# A minibinder for RimM, one change at a time

The target is the bacterial ribosome maturation factor RimM.

Target sequence: MNSSEFLCVGKIVGIHGIRGTVRVYSHSGDIAEFSQGNTLFLRGPKGDERVCTIEWCKPHGRHFLLGALELDSREQAAAVVGYELFALRASLPPLEDDTYYWDDLIGLAVFDKKTLLGRITSIIPTPGNDVYVVTDADTGKETLVPALKSVVGHIDLAAGTMQVSLPESL

Starting binder, which served as the first template: EEEEDEDDYEEYLEYIKNIFEVIEHILNQDFGNKDSEVYKKFRELKENYKVSKESIKKFLYYLRGKLSNISIYVLLTLLLQ

Computed backbone of the complex, before any changes:
Amino acid sequence: MNSSEFLCVGKIVGIHGIRGTVRVYSHSGDIAEFSQGNTLFLRGPKGDERVCTIEWCKPHGRHFLLGALELDSREQAAAVVGYELFALRASLPPLEDDTYYWDDLIGLAVFDKKTLLGRITSIIPTPGNDVYVVTDADTGKETLVPALKSVVGHIDLAAGTMQVSLPESL
Amino acid sequence: EEEEDEDDYEEYLEYIKNIFEVIEHILNQDFGNKDSEVYKKFRELKENYKVSKESIKKFLYYLRGKLSNISIYVLLTLLLQ
């Protein structure tokens, strides 16, 4: 993202019904980020941009269903599948405990016990869990950390750190 | 799944793309001297317009026999999907 004022908060992964409802994968999983009346900035894979105003949002399985003023037909919803959702940081409320925006996780120093593994450089969502790409700045070595409660421990945003417990072997 | 919504196909493709991105990171980390056969098999998997969970699992099992470090843990989490 080109500006620290905008956070990528999710992605449109599908449609629902015939009235323009979209299914959204939320990076944080906290519905508070999709408050009624807030503006979402949509960016397509080719860099095209659109703006949507949230009318409503509700949980639906692992996703959220989201209605927007600008999306009121199946065709309109289908046209934005695959688009990333951005919000102004100033417009976002604090998240619930143990939930985080991805942009707040990027750059954290990741430790396994006292060993610095590197810093989070990217996050890859998969069907079962997110994967943090942790890169050692000195060597370029990457360590992949699955975002599981059994692996990811304490996160201290003020200190800029994340504690993990990686298994030695399987 | 017998009754798959055509609009959900784009969501499926996105998850497949993300799984491939994770695999690519594993390959780059664990094969510093790139093994052309492993990368060839991966490219063939990626270019298959009819990618299935089973074909990905077969590649992951093949890859498991060649991994030598912590990347195996991430691989196992993908297989448990």

Every structure and every binding outcome described here was computed, not measured, and experiments might show something different.

## Helix 1 and helix 4 against the target's strands

The first candidate carried His25Lys, in the binder's helix 1. Its engagement of the target was predicted to intensify, a plain gain, so it became the new template. His25 had rested against the target's Val133 and Leu144 and hydrogen bonded to the target's Glu142. Lys25 formed a salt bridge with that same Glu142, while its carbon chain lay along Ile124 and Leu144. The full positive charge of lysine probably suited the acidic partner better than histidine did.

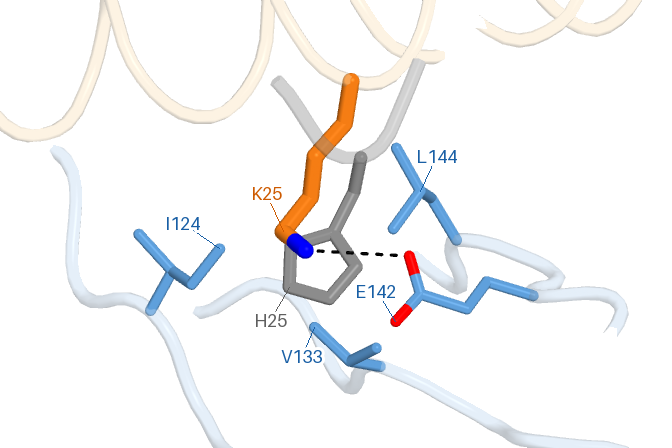
His25Lys in close-up, with the old side chain in gray, the new one in orange, and the target's Ile124, Val133, Glu142 and Leu144 in blue. Each close-up shows one of several predicted models, with close polar atoms joined by dashes; some don't hold up in repeat predictions, and the text doesn't count them.

The next candidate combined Tyr15Glu + Leu78Ala. This binder was predicted to outbind the template, again plainly, and both changes were carried forward. In helix 1, Tyr15 had lain against the target's Pro125, Thr126 and Pro127. Glu15 kept only Pro127 but gained a salt bridge with the target's Arg62. In helix 4, Leu78 had touched Thr126, and its backbone was bonded to the backbone of Gly128. Ala78 kept both contacts, and its backbone added a hydrogen bond to Thr126. The new charge pair may have contributed, but the two changes arrived together and neither can take the credit.

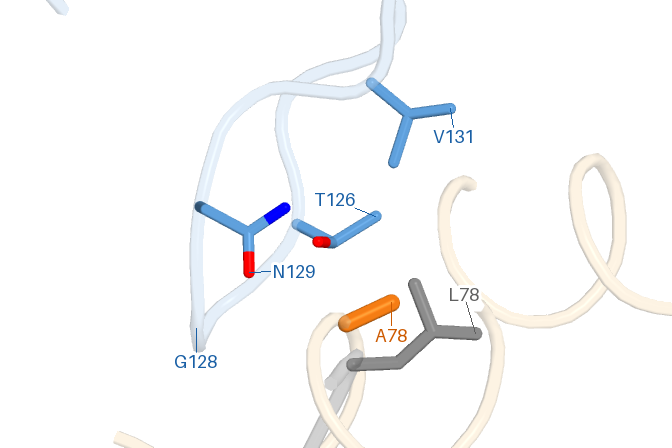
Leu78Ala in close-up, beside the target's Thr126, Gly128, Asn129 and Val131.

Ile16Val + Thr77Ala followed. Predicted binding stayed about where it was, and the template was kept. Residue 16, in helix 1, touched nothing on the target either before or after. In helix 4, Thr77 had rested against the target's Leu148. Ala77 touched both Pro146 and Leu148, and its backbone hydrogen bonded with Asn129. Elsewhere, the binder's Glu6 lost its salt bridge with the target's Arg74, and Leu80 lost a backbone bond with Gly128. Gains and losses may simply have offset each other.

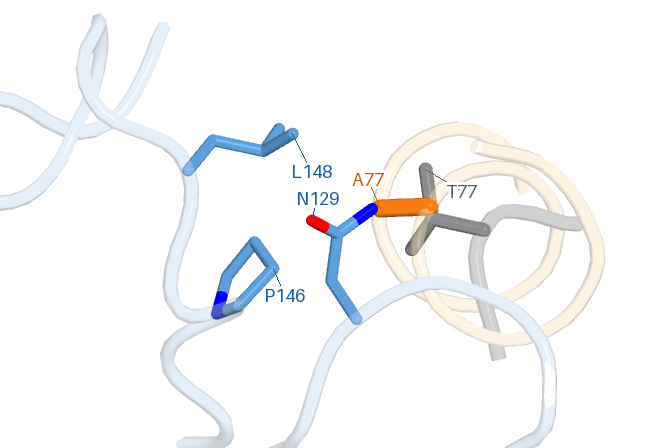
Thr77Ala in close-up, with the target's Asn129, Pro146 and Leu148.

## The charged positions of helix 1 and the N-terminal loop

The candidate with Glu15Leu + Lys25Glu changed two charged residues of helix 1. Its predicted engagement of the target waned sharply, and the template stood. Leu15 spread over the target's Arg62, Pro125, Thr126 and Pro127, but the salt bridge to Arg62 was gone. At position 25, a salt bridge with the target's Glu142 gave way to two acids side by side. Repulsion between those like charges probably did harm, though the pair of changes leaves each one's share unknown.

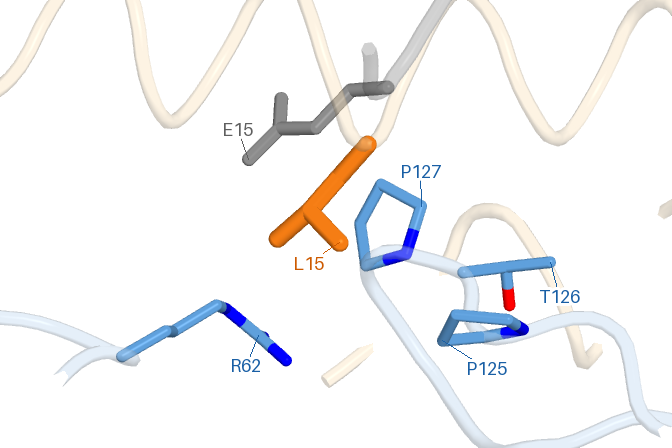
Glu15Leu in close-up, with the target's Arg62, Pro125, Thr126 and Pro127.

Glu15Tyr + Glu54Ser came next. The binder was predicted to match the template, which therefore stayed in place. Tyr15 gave up the salt bridge with the target's Arg62 but formed a hydrogen bond to His63 and rested against Thr126 and Pro127. Residue 54, in helix 3, made no contact with the target in either form. Tyrosine's polar group and aromatic ring may together have made up for the missing charge.

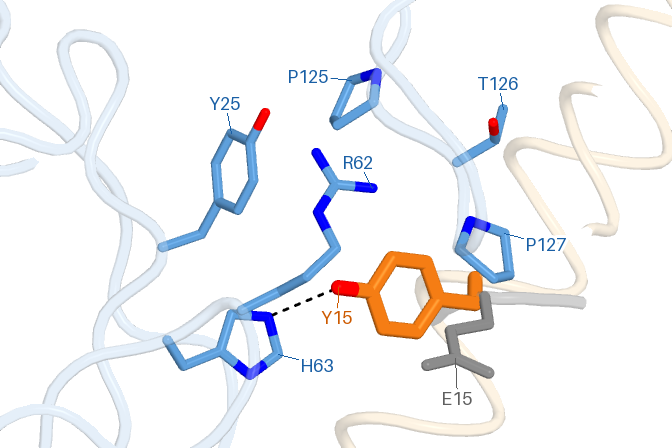
Glu15Tyr in close-up, with the target's Tyr25, Arg62, His63, Pro125, Thr126 and Pro127.

The following candidate joined Asp7Gln + Lys25Ile. What happened to predicted binding was very little: it held level, and neither change was kept. In the N-terminal loop, Asp7 had touched the target's Ile15 and His16, with hydrogen bonds to His16 and to the backbone of Gly17. Gln7 lay against Gly14 and Ile15 without those bonds. In helix 1, Ile25 lost the salt bridge with Glu142, yet still rested against Glu142 and Leu144. Meanwhile the binder's Asp5 gained a salt bridge with the target's Arg23, which may have covered part of the loss.

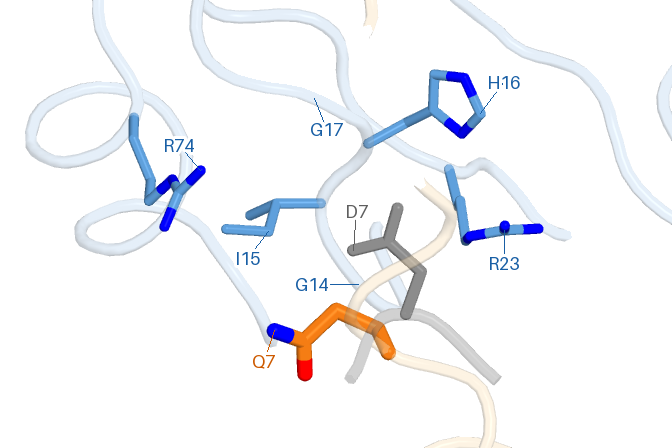
Asp7Gln in close-up, with the target's Gly14, Ile15, His16, Gly17, Arg23 and Arg74.

## The outer face of helix 4

Tyr73Lys was tested alone. Engagement of the target was predicted to persist essentially unchanged, and the template was retained. Tyr73 had rested against the target's Pro146 and Pro167, whereas Lys73 reached no target residue at all. Around it, the side chain of the binder's Ser71 picked up a hydrogen bond to the backbone of Pro167, and Leu75 met Val131 and Leu144. Ile26 and Val74, in turn, let go of Leu144. These rearrangements may have balanced out.

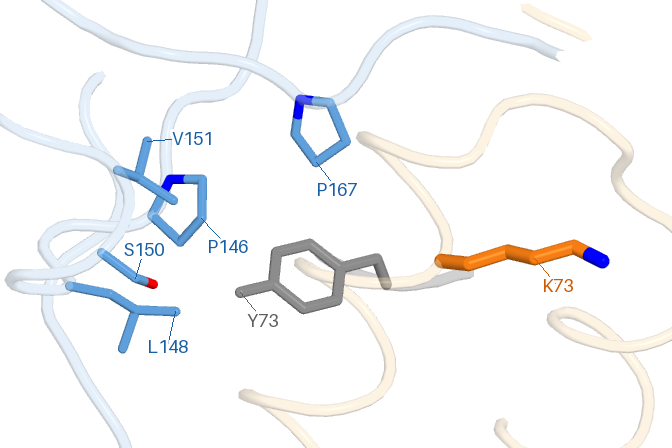
Tyr73Lys in close-up, with the target's Pro146, Leu148, Ser150, Val151 and Pro167.

Asn69Ile changed another residue of helix 4. The binder was predicted to underperform the template, a plain loss, and the change was dropped. Asn69 had lain against the target's Leu170, while Ile69 only grazed Glu168. The salt bridge between the binder's Glu15 and the target's Arg62 also disappeared. An oily side chain has little to offer an acidic one, which may be part of the explanation.

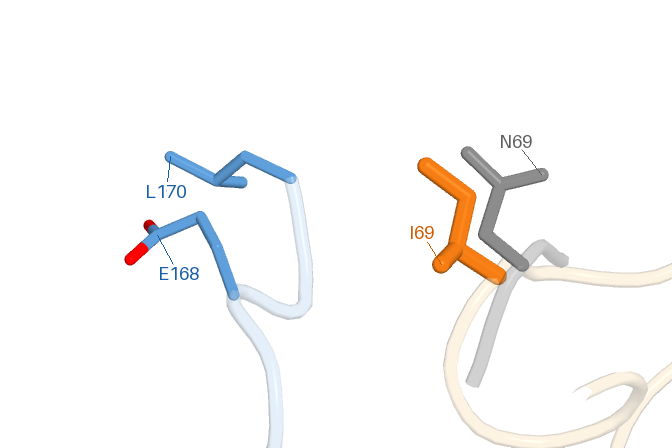
Asn69Ile in close-up, with the target's Glu168 and Leu170.

With Thr77Tyr, predicted binding went down plainly, so the template did not change. Tyr77 still rested against the target's Leu148, just as Thr77 had. What vanished lay elsewhere: the salt bridge from the binder's Glu6 to the target's Arg74, and the backbone bond between Leu80 and Gly128. Tyrosine is much larger than threonine, and its bulk may have been hard to accommodate here.

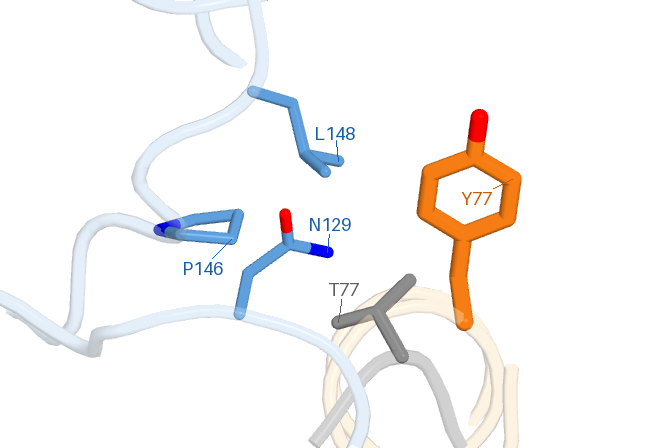
Thr77Tyr in close-up, with the target's Asn129, Pro146 and Leu148.

## The N-terminal loop together with position 77

Glu11Tyr + Thr77Ala paired a loop residue with a helix 4 residue. Engagement of the target was predicted to intensify, a plain improvement, and this candidate became the template with both changes in place. Glu11 had held a salt bridge with the target's Arg23 and touched His63. Tyr11 lay against Pro127 instead, and its neighbor Tyr12 took up Arg23, hydrogen bonding to it and resting against both it and His63. In helix 4, Ala77 again touched Pro146 and Leu148, with its backbone bonded to Asn129. Thr77Ala had earlier accompanied a level result, so Glu11Tyr may matter more here, but it was never tried alone.

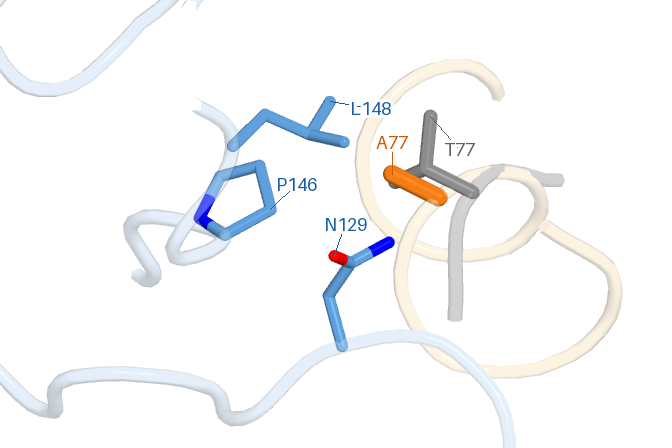
Thr77Ala in close-up in the candidate that also carried Glu11Tyr, with the target's Asn129, Pro146 and Leu148.

## Position 18 and its neighbors

Asn18Gln + Ile70Gln was built on that template. The binder was predicted to fall far short of it, and neither change was kept. In helix 1, Asn18 had rested against the target's Ile124 and Pro125, and its side chain hydrogen bonded to the backbone of Pro125. Gln18 kept only the contact with Pro125. In helix 4, Ile70 had lain against Pro167 and Glu168, where Gln70 made only faint contacts. The binder's Tyr11 also left Pro127, and Tyr12 left Arg23. Swapping an oily residue for a polar one at position 70 may have added to the damage.

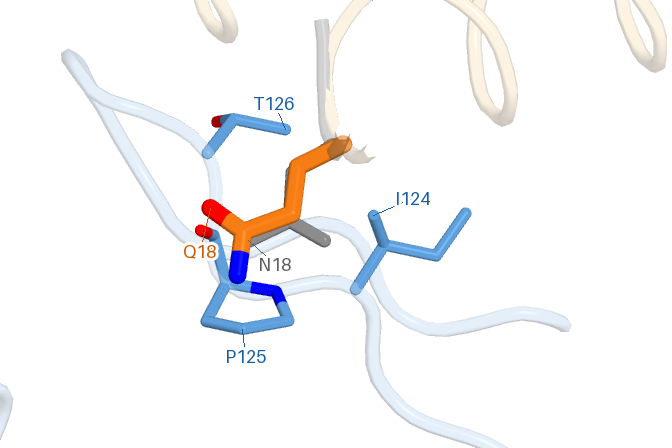
Asn18Gln in close-up in the candidate that also carried Ile70Gln, with the target's Ile124, Pro125 and Thr126.

Asn18Gln was then examined by itself. Predicted binding went down, plainly rather than drastically, and the template remained. Gln18 touched the target's Pro125 and Thr126 but lost Ile124 and the hydrogen bond to the backbone of Pro125. Tyr11 shifted from Pro127 to a hydrogen bond with Arg62 and contact with His63, while Tyr12 again lost Arg23. Glutamine carries the same amide as asparagine on a longer chain, and that extra length probably fits this spot less well.

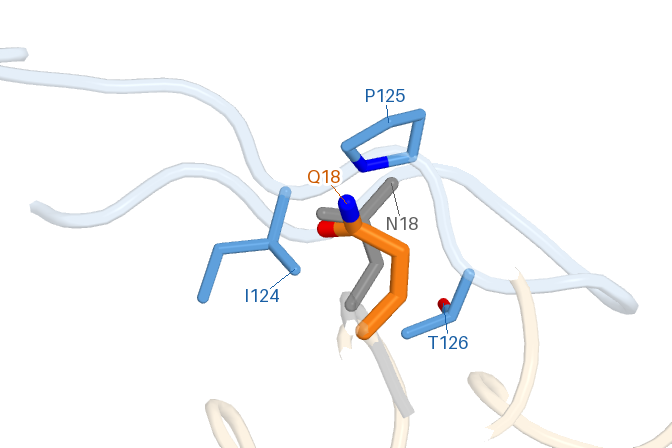
Asn18Gln in close-up as a single change, with the target's Ile124, Pro125 and Thr126.

Asn18Gln + Lys46Arg returned to the same position. Predicted engagement waned sharply, and the template was unchanged. Gln18 once more kept Pro125 and lost both Ile124 and the hydrogen bond, and Tyr11 and Tyr12 moved off Pro127 and Arg23. Residue 46, in helix 2, touched nothing on the target as lysine or as arginine. The contacts do not explain why this drop was larger than that of Asn18Gln alone.

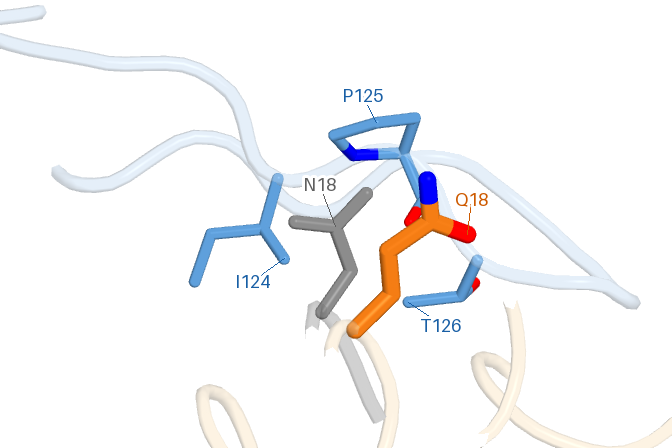
Asn18Gln in close-up in the candidate that also carried Lys46Arg, with the target's Ile124, Pro125 and Thr126.

## The loop, helix 4 and helix 1 revisited

Glu6Pro + Asp7Asn altered two adjacent acids in the N-terminal loop. The binder was predicted to underperform the template, and both changes were set aside. Glu6 had formed a salt bridge with the target's Arg74, and Asp7 had rested against Ile15. Pro6 and Asn7 held neither contact, and Tyr11 and Tyr12 again lost Pro127 and Arg23. Removing negative charge near a basic residue probably cost something, though the two changes cannot be separated.

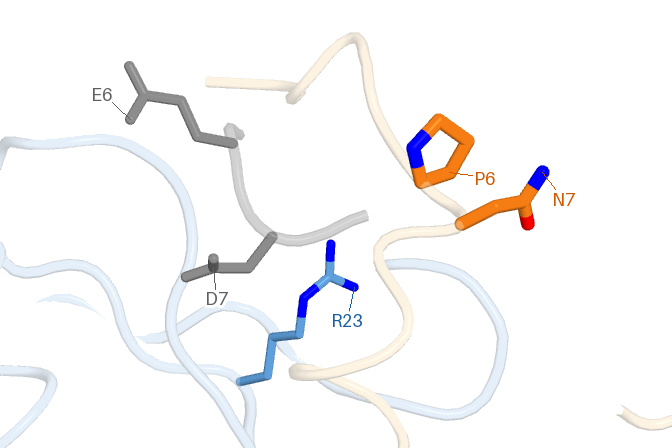
Glu6Pro and Asp7Asn in close-up, with the old binder laid onto the new pose and the target's Arg23 shown.

Ala77Leu revisited helix 4. Predicted binding dropped a long way, and alanine stayed in the template. Ala77 had touched the target's Pro146 and Leu148 while its backbone bonded with Asn129. Leu77 kept none of this. The neighboring Ala78 lost its own backbone bond with Asn129, and Tyr73 lost Val151. The larger side chain probably kept the helix from sitting as close.

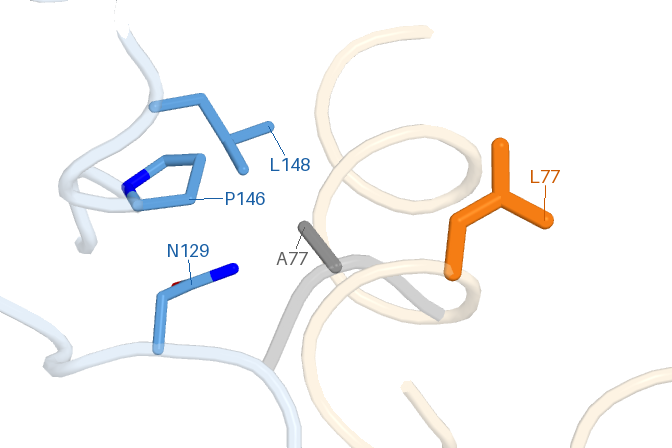
Ala77Leu in close-up, with the target's Asn129, Pro146 and Leu148.

Asp5Glu + Tyr73Phe came next. Engagement was predicted to persist unchanged, and the template was kept. In the loop, Asp5 had made a salt bridge with the target's Arg23, and Glu5 did not. In helix 4, Phe73 held on to Val151 and Pro167 and added Leu148. Phenylalanine keeps tyrosine's aromatic ring, which may be why losing the hydroxyl did no visible harm.

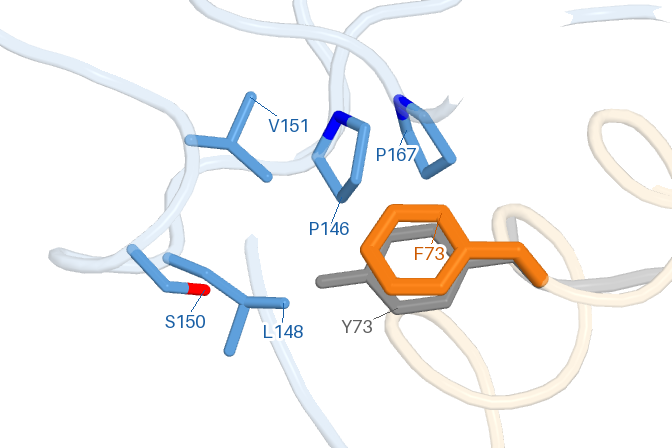
Tyr73Phe in close-up, with the target's Pro146, Leu148, Ser150, Val151 and Pro167.

Glu15Asn was the next single change in helix 1. The binder was predicted to underperform the template, a plain loss, so glutamate stayed. Glu15 had paired with the target's Arg62 through a salt bridge and hydrogen bonded to His63. Asn15 merely rested against Pro127, and Tyr11 and Tyr12 gave up Pro127 and Arg23. Asparagine has no charge to offer arginine, which probably accounts for some of the decline.

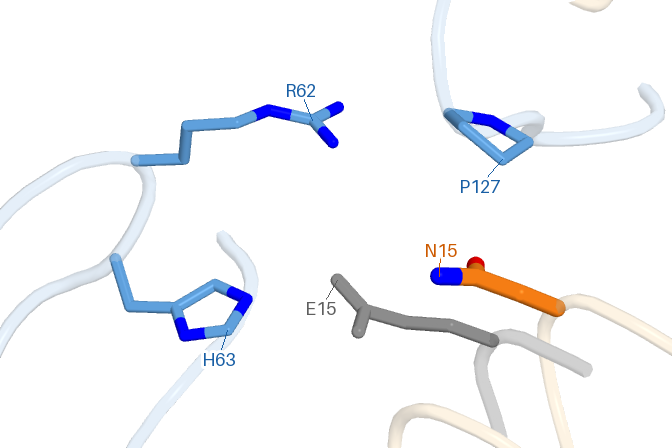
Glu15Asn in close-up, with the target's Arg62, His63 and Pro127.

## What this target wants from a binder

The overall best was the template set by Glu11Tyr + Thr77Ala, which also carries His25Lys, Tyr15Glu and Leu78Ala. It was predicted to bind far better than the starting design.

Final binder: EEEEDEDDYEYYLEEIKNIFEVIEKILNQDFGNKDSEVYKKFRELKENYKVSKESIKKFLYYLRGKLSNISIYVLLAALLQ

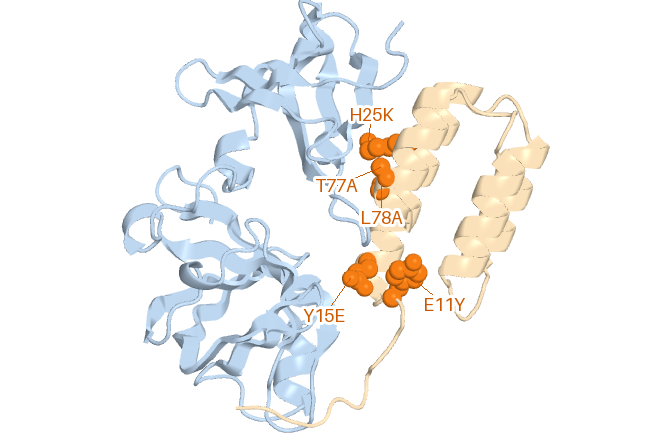
The whole final complex, with the target in pale blue, the binder in pale orange, and the side chains that differ from the start as orange spheres.

The predictions favor a binder that lays helix 1 and helix 4 across the target's strands and the loop from Pro125 to Asn129, with its N-terminal loop reaching toward the target's Arg23, Arg62 and Arg74.

In helix 1, position 18 gave the clearest lesson. Asparagine was favored, and glutamine lost every time, even alone. Position 25 faces the target's Glu142: lysine improved on histidine, isoleucine held level alongside another change, and glutamate coincided with a large loss, so an acid is best avoided there. Position 15 favors glutamate facing Arg62. Tyrosine did about as well in a paired test, asparagine did worse, and leucine appeared only in a poor pair.

In helix 4, position 77 calls for a small residue. Alanine was at least as good as threonine in its pairings, while tyrosine and leucine both lost. Alanine at 78 arrived with a gain, though never on its own. Position 73 was forgiving, accepting tyrosine, lysine or phenylalanine. Asparagine was preferred to isoleucine at 69, and isoleucine at 70 is a sensible choice, though its replacement was tested only beside Asn18Gln.

In the N-terminal loop, Tyr11 and Tyr12 offer aromatic surface to Pro127 and Arg23, and Tyr11 came in with a gain it shared with Thr77Ala. Acids at 6 and 7 look worth keeping as a pair, although glutamine at 7 was tolerated in another combination. The salt bridge from Asp5 seems less critical, since a candidate without it held level.